# Swapping side chains on a minibinder for a Streptomyces regulator

This site poses a problem of mixed chemistry. It is rich in arginines, whose charged tips can pair with acids and whose long stems offer nonpolar surface, yet it also displays leucine, isoleucine and methionine. A binder has to accommodate both charge and grease within one patch.

The target is a transcriptional regulator from Streptomyces microflavus, or possibly one domain of it.

Target sequence: MTLQVATHRGPAEGVEAAHPRSARRVPATLAALAGPRHGTVSLPLHLAWSRLREFDLDQPRLQMSCYRLVLGEGMHDDLVEYLNRDLLVTMWPTLRTLISRDSRDVWEGAFDELALSARTAA

Starting binder, 86 residues: NQEKEAIVYFILDLVKDFSLSEEEVSNTVLNSVAKEGGEKEKEIAEKIIKSSSSLKEAFERLAERFSLKVLSKIEDAFIAVIQKQQ

The two are predicted to dock like this:
Amino acid sequence: MTLQVATHRGPAEGVEAAHPRSARRVPATLAALAGPRHGTVSLPLHLAWSRLREFDLDQPRLQMSCYRLVLGEGMHDDLVEYLNRDLLVTMWPTLRTLISRDSRDVWEGAFDELALSARTAA
Amino acid sequence: NQEKEAIVYFILDLVKDFSLSEEEVSNTVLNSVAKEGGEKEKEIAEKIIKSSSSLKEAFERLAERFSLKVLSKIEDAFIAVIQKQQ
């Protein structure tokens, strides 16, 4: 079987070239983000060592703090485990202003739904 | 108080992630405190900041001295500062 890498390149490839480490963490689809929507989340030590580790997602400040931490420090499996698609899309207009430009570019480049959320709220 | 602790860590993370200067941090806190509680409360906050050995210690002491309402306003001010940089 002949590998046809160039013919399968999409938005994630262009974003990867600009932000290689962040792009490699991004899930294939937002639907893969099936994390909790409610209640208290306890983040593992590799995400939240030496700090607050429990986040009540029913409090908007804690929800935002949790998502900023997971987006900033999490690897692919952390993102899939702790982030929820609907919450991420809903909070994205605010969240995108509180994360690094590199992360913002990667996620918006990979997912039209987030790019649309940003433009609609702006 | 779990809500106050959450605010402290959120602010500390924002300060680190966006490299806010010591002056920006101090001004943001003091302006918010003055607006909510007046000049006497601002002086108390200023003494806490100046007498603390670290930013973490300063915010922990601010959380002990000031109400959740005041801390929430400080948090909102930090968010606003960062959003203006965008």

All structures and binding outcomes here are computed predictions, not laboratory measurements. The binder meets the target through its helices 1 and 5. Each trial makes swaps in the binder and is compared with the parent, the best design so far.

## 1. E3Y + I82V

With E3Y in helix 1 and I82V in helix 5, predicted binding is improved. E3 only grazes the target's Q59, whereas Y3 rests against both Q59 and L62. V82 keeps the isoleucine's contact with target L98. The ring's added coverage is a plausible cause, but neither swap is tested alone. Both carry forward.

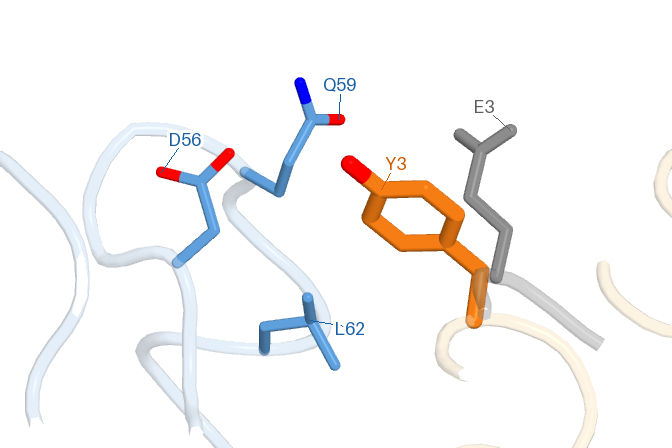
E3Y near target D56, Q59 and L62, with the old side chain gray, the new one orange and target residues blue. Throughout, dashed lines are the polar contacts of just the one model drawn; some don't hold up in repeat predictions, and the text doesn't count them.

## 2. L14W

L14W, in helix 1, is predicted to be strongly deleterious. The leucine lies against target R68 and L98, and with tryptophan the binder has no reliable placement. The indole may be too bulky for that space.

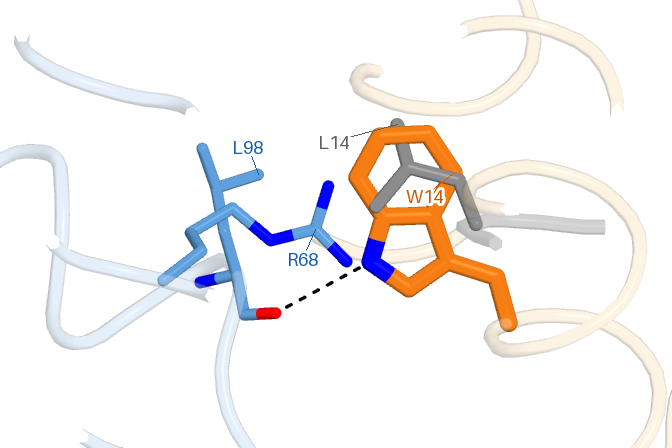
L14W beside target R68 and L98.

## 3. F18V

Predicted binding is sharply reduced by F18V in helix 1. The parent's ring covers target L98 and I99, while the variant's docking is uncertain. Valine is also hydrophobic, but probably too short to reach this patch.

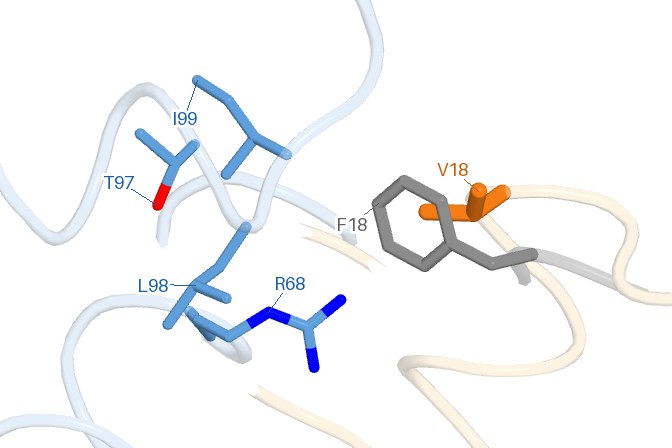
F18V with target R68, T97, L98 and I99.

## 4. Y9F + F18H

The helix 1 pair Y9F + F18H is computed to be highly unfavorable. Y9 leans on target R51 and hydrogen bonds to the backbone of S50, a bond phenylalanine's ring cannot make. Histidine brings polarity to where F18 meets target L98 and I99. No dependable complex emerges, and either swap could be responsible.

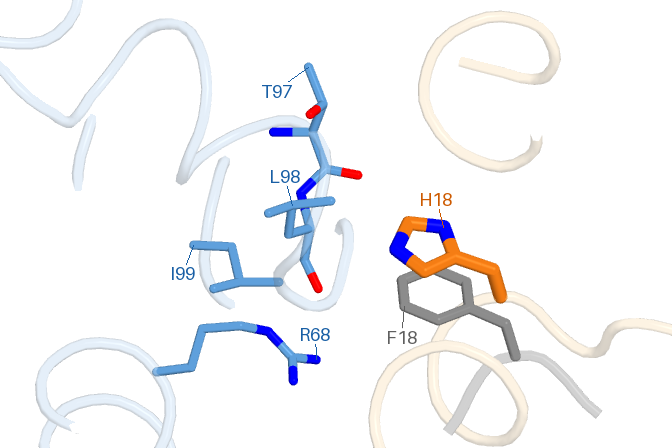
F18H with target R68, T97, L98 and I99.

## 5. L14N + D17S

Combining L14N and D17S in helix 1 greatly reduces predicted binding. In the parent, L14 touches target R68 and L98, and D17 forms a salt bridge with R68. The variant cannot be placed with confidence. Losing nonpolar surface and charge around the same arginine may explain this, though their shares are unknown.

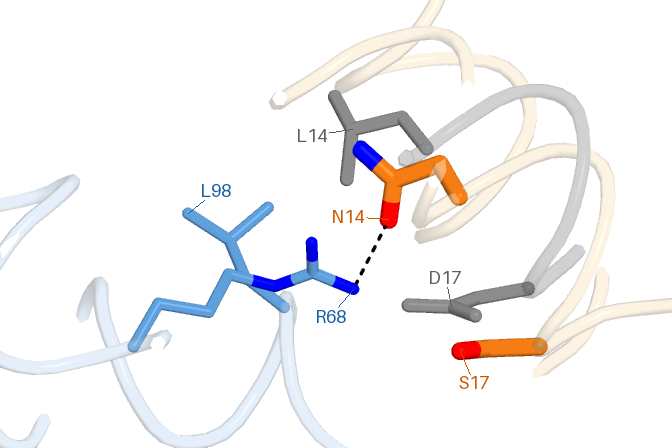
L14N + D17S near target R68 and L98.

## 6. S72D + D76N

In helix 5, S72D + D76N is predicted to be deleterious. S72 only brushes target R61, and D72 makes a salt bridge with it, but N76 gives up the bridge that D76 had. Binder A6 also loses contact with target L62. Moving the acid may shift how the binder sits, so one salt bridge need not substitute for another.

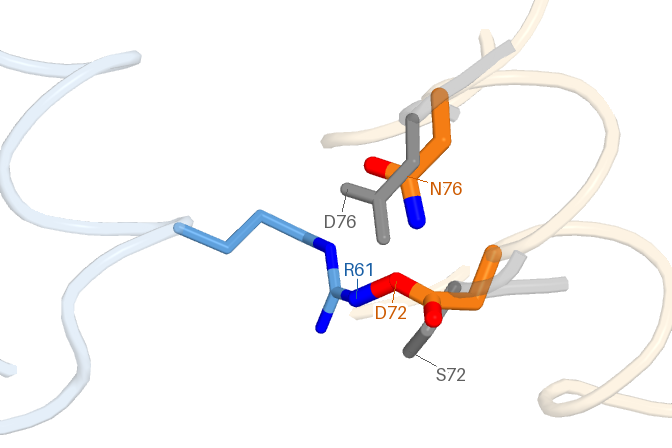
S72D + D76N around target R61.

## 7. E75R

E75R, in helix 5, is computed to be very unfavorable. The glutamate lies along target R61 and pairs with its charge. Arginine leaves the binding mode unresolved, probably because the two positive side chains repel.

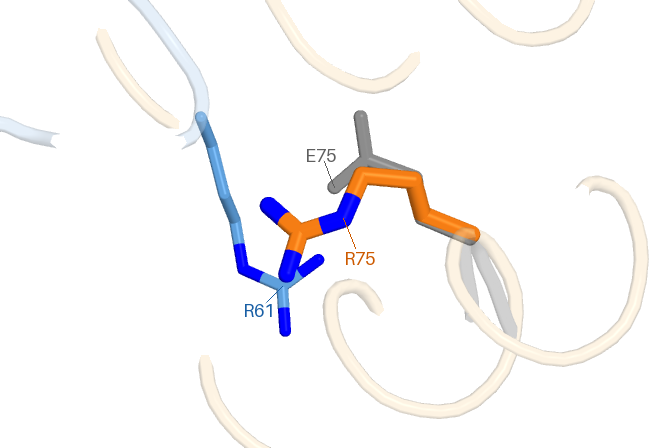
E75R near target R61, with the variant laid onto the parent's pose.

## 8. Q83H

With Q83H in helix 5, predicted binding is much reduced. Q83 hydrogen bonds to target T97, which H83 scarcely reaches, and the contact between binder A6 and target L62 disappears. The rigid ring may be unable to put a donor or acceptor where the flexible amide does.

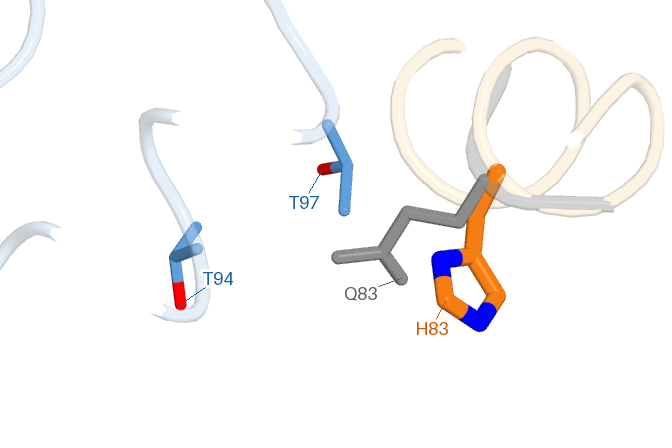
Q83H beside target T94 and T97.

## 9. A80R

The helix 5 swap A80R is predicted to be deleterious. Neither alanine nor arginine makes lasting contact with the target, so contacts do not explain the result. Extra positive charge near an arginine-rich site is one possibility.

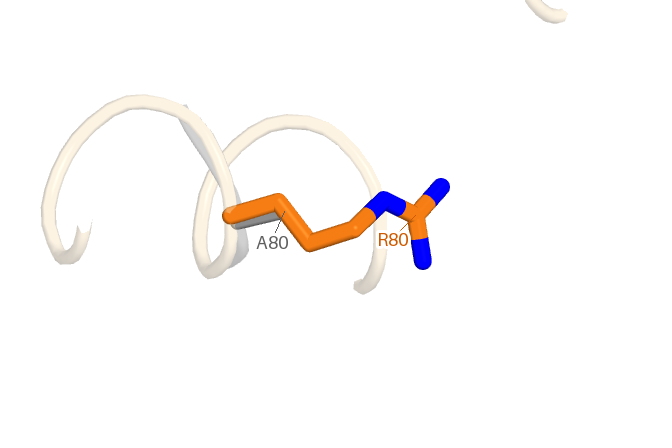
A80R, with no target residue close enough to draw.

## 10. G37A

Predicted binding is reduced by G37A in helix 2. The position stays clear of the target before and after, leaving no explanation at the interface. The binder's own fold may prefer glycine here.

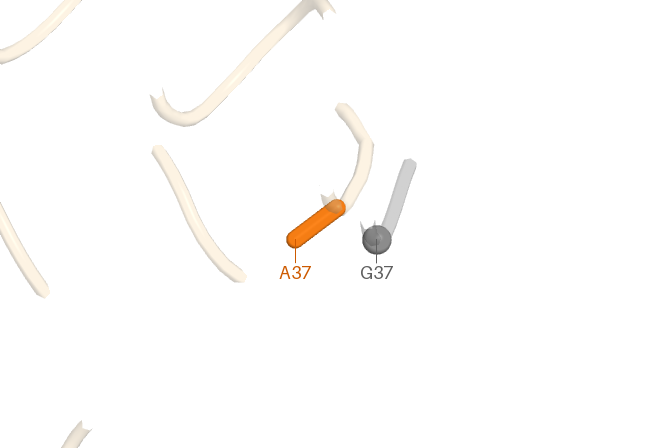
G37A, with no target residue in drawing range.

## 11. F10H

F10H, in helix 1, is computed to be unfavorable. F10 lies across target M64, S65 and R68. H10 keeps S65 and R68 and adds a hydrogen bond to R68, but loses M64.

Other hydrogen bonds appear, from binder Y3 to target D56, from the binder's S72 backbone to target R61, and from binder Q86 to the target's I99 backbone, while Q86 lets go of target R104. These gains apparently fail to repay the losses, including the nonpolar contact with methionine.

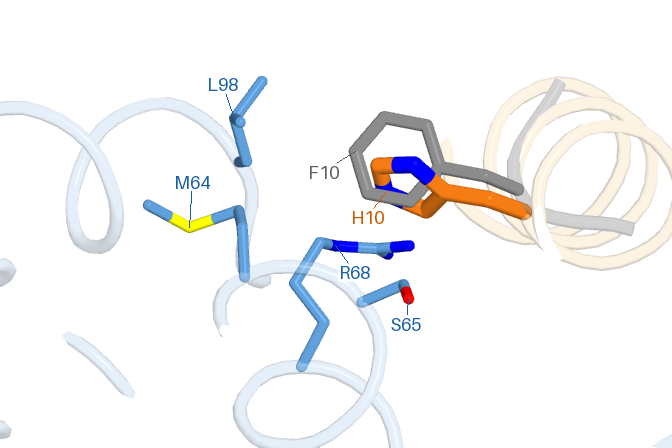
F10H among target M64, S65, R68 and L98.

## 12. S72G

With S72G in helix 5, predicted binding is greatly improved. The serine's glancing contact with target R61 gives way to a hydrogen bond from the glycine backbone. Binder I7 now also meets R61, F10 reaches target L98, and Q83 settles against target T97. Removing the side chain seems to make room for the arginine and let both helices sit closer. This design becomes the parent.

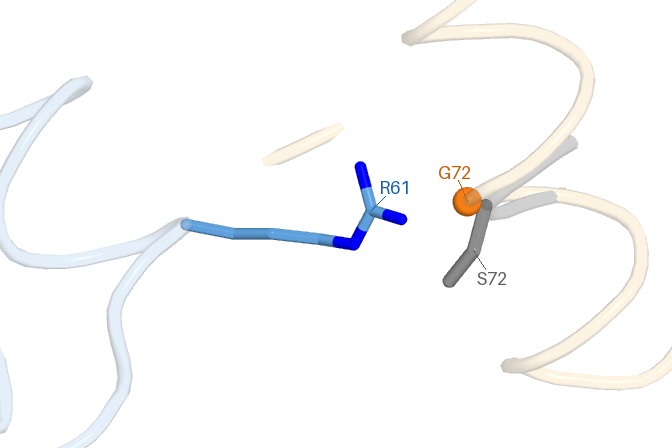
S72G next to target R61.

## 13. D13E

D13E, in helix 1, is predicted to be deleterious. D13 forms a salt bridge with target R51, but E13 loses it and only skims target R68. Binder Y9 also loses its hydrogen bond to the target's S50 backbone. The charge is the same, so the extra methylene probably misplaces the carboxylate.

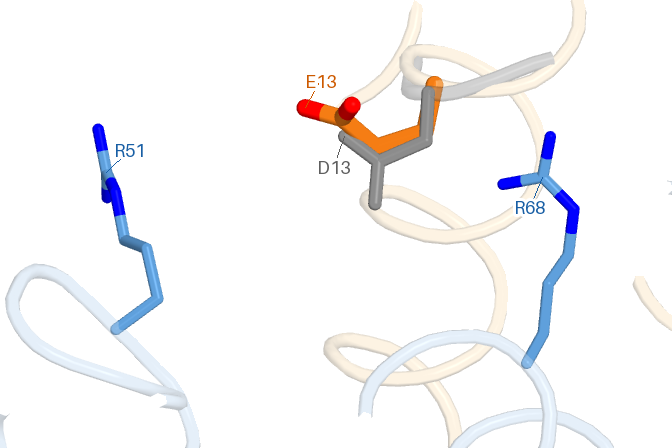
D13E with target R51 and R68.

## 14. F10R + F18M

Predicted binding is severely reduced by F10R + F18M in helix 1. In this parent, F10 spans target M64, S65, R68 and L98, and F18 touches L98. The variant has no trustworthy docked arrangement. A positive charge beside target R68 is a likely liability, but the loss of the F18 ring may also contribute.

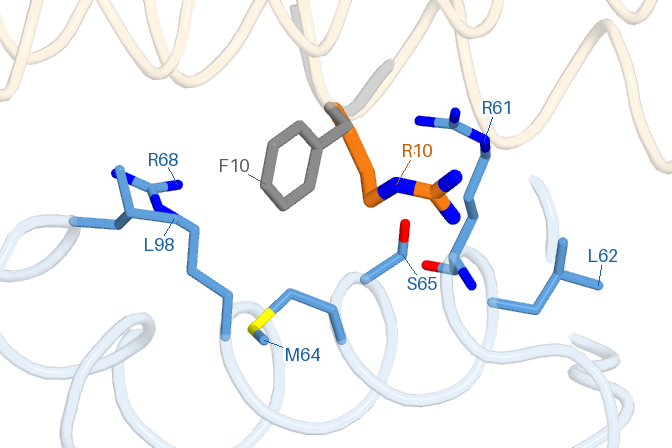
F10R near target M64, S65, R68 and L98, with the variant laid onto the parent's pose.

## 15. Y9Q + Q83N

Y9Q in helix 1 together with Q83N in helix 5 is computed to be strongly unfavorable. Y9 engages target R51 and the S50 backbone, while Q83 both touches and hydrogen bonds to target T97. The variant's position on the target is uncertain. One swap removes a ring and the other shortens an amide's reach, and their effects cannot be separated.

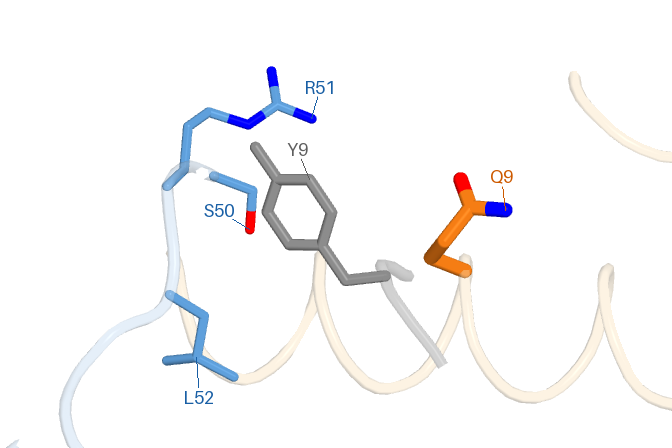
Y9Q beside target S50, R51 and L52.

## 16. E75F

E75F, in helix 5, is predicted to be beneficial. The salt bridge to target R61 goes, and the ring lies against R61 and M64 instead. Binder Q2 gains a hydrogen bond to target E54, Y3 gains one to target R61, and I79 meets target T94.

Taken with trial 7, this suggests that position 75 needs compatibility with the arginine more than a negative charge. An aromatic face can suit both arginine and methionine, while binder D76 still supplies an acid. The swap is kept.

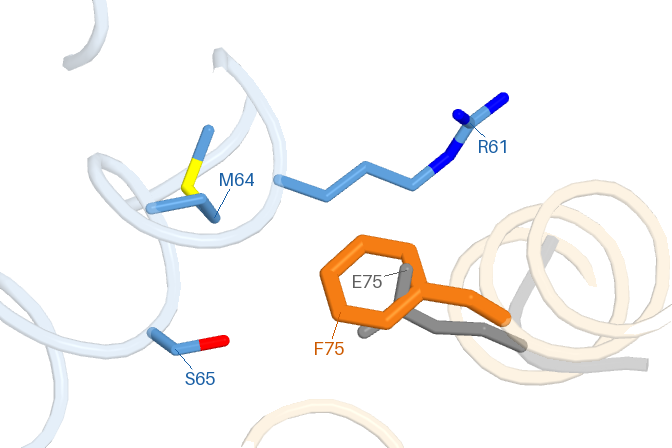
E75F with target R61, M64 and S65.

## What this target wants from a binder

The best design carries E3Y + S72G + E75F + I82V. Its predicted binding is greatly improved over the start, and its interface is modelled with confidence.

Final sequence: NQYKEAIVYFILDLVKDFSLSEEEVSNTVLNSVAKEGGEKEKEIAEKIIKSSSSLKEAFERLAERFSLKVLGKIFDAFIAVVQKQQ

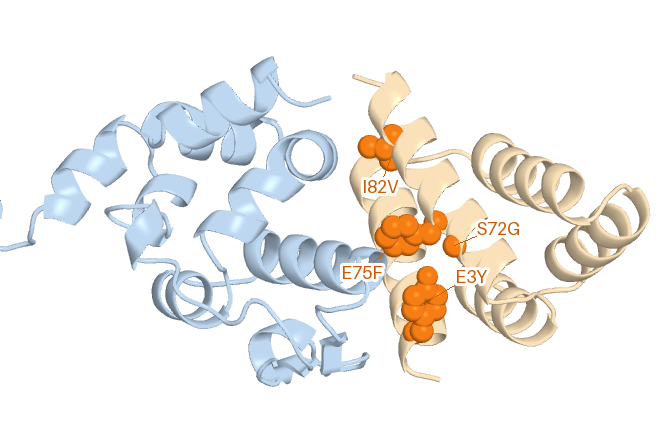
The final complex, with the target pale blue, the binder pale orange and side chains that differ from the start as orange spheres.

The predictions favor a well-fitted nonpolar core on binder helix 1: phenylalanine at 10 over target M64, S65, R68 and L98, leucine at 14 against R68 and L98, and phenylalanine at 18 on L98. In helix 5, I79 and V82 add to the cover over target L98.

Around target R61, they favor glycine at binder position 72, an aromatic ring at 75 and a retained aspartate at 76. Short acids at binder 13 and 17 pair with target R51 and R68, and Q83 supplies an amide for target T97. Binder Y3 serves target R61 and L62, and Y9 serves R51. The evidence for positions 3, 9, 17, 76 and 82 comes only from paired swaps.

The predictions argue against positive charge facing the target's arginines, more bulk at binder position 14, a small side chain at 18, histidine at 10 or 83, and a longer acid at 13. Even away from the interface, they prefer the original G37 and A80 to the swaps tried. A new hydrogen bond or salt bridge does not by itself ensure better predicted binding here, and the fit of the surrounding contacts appears to matter as much.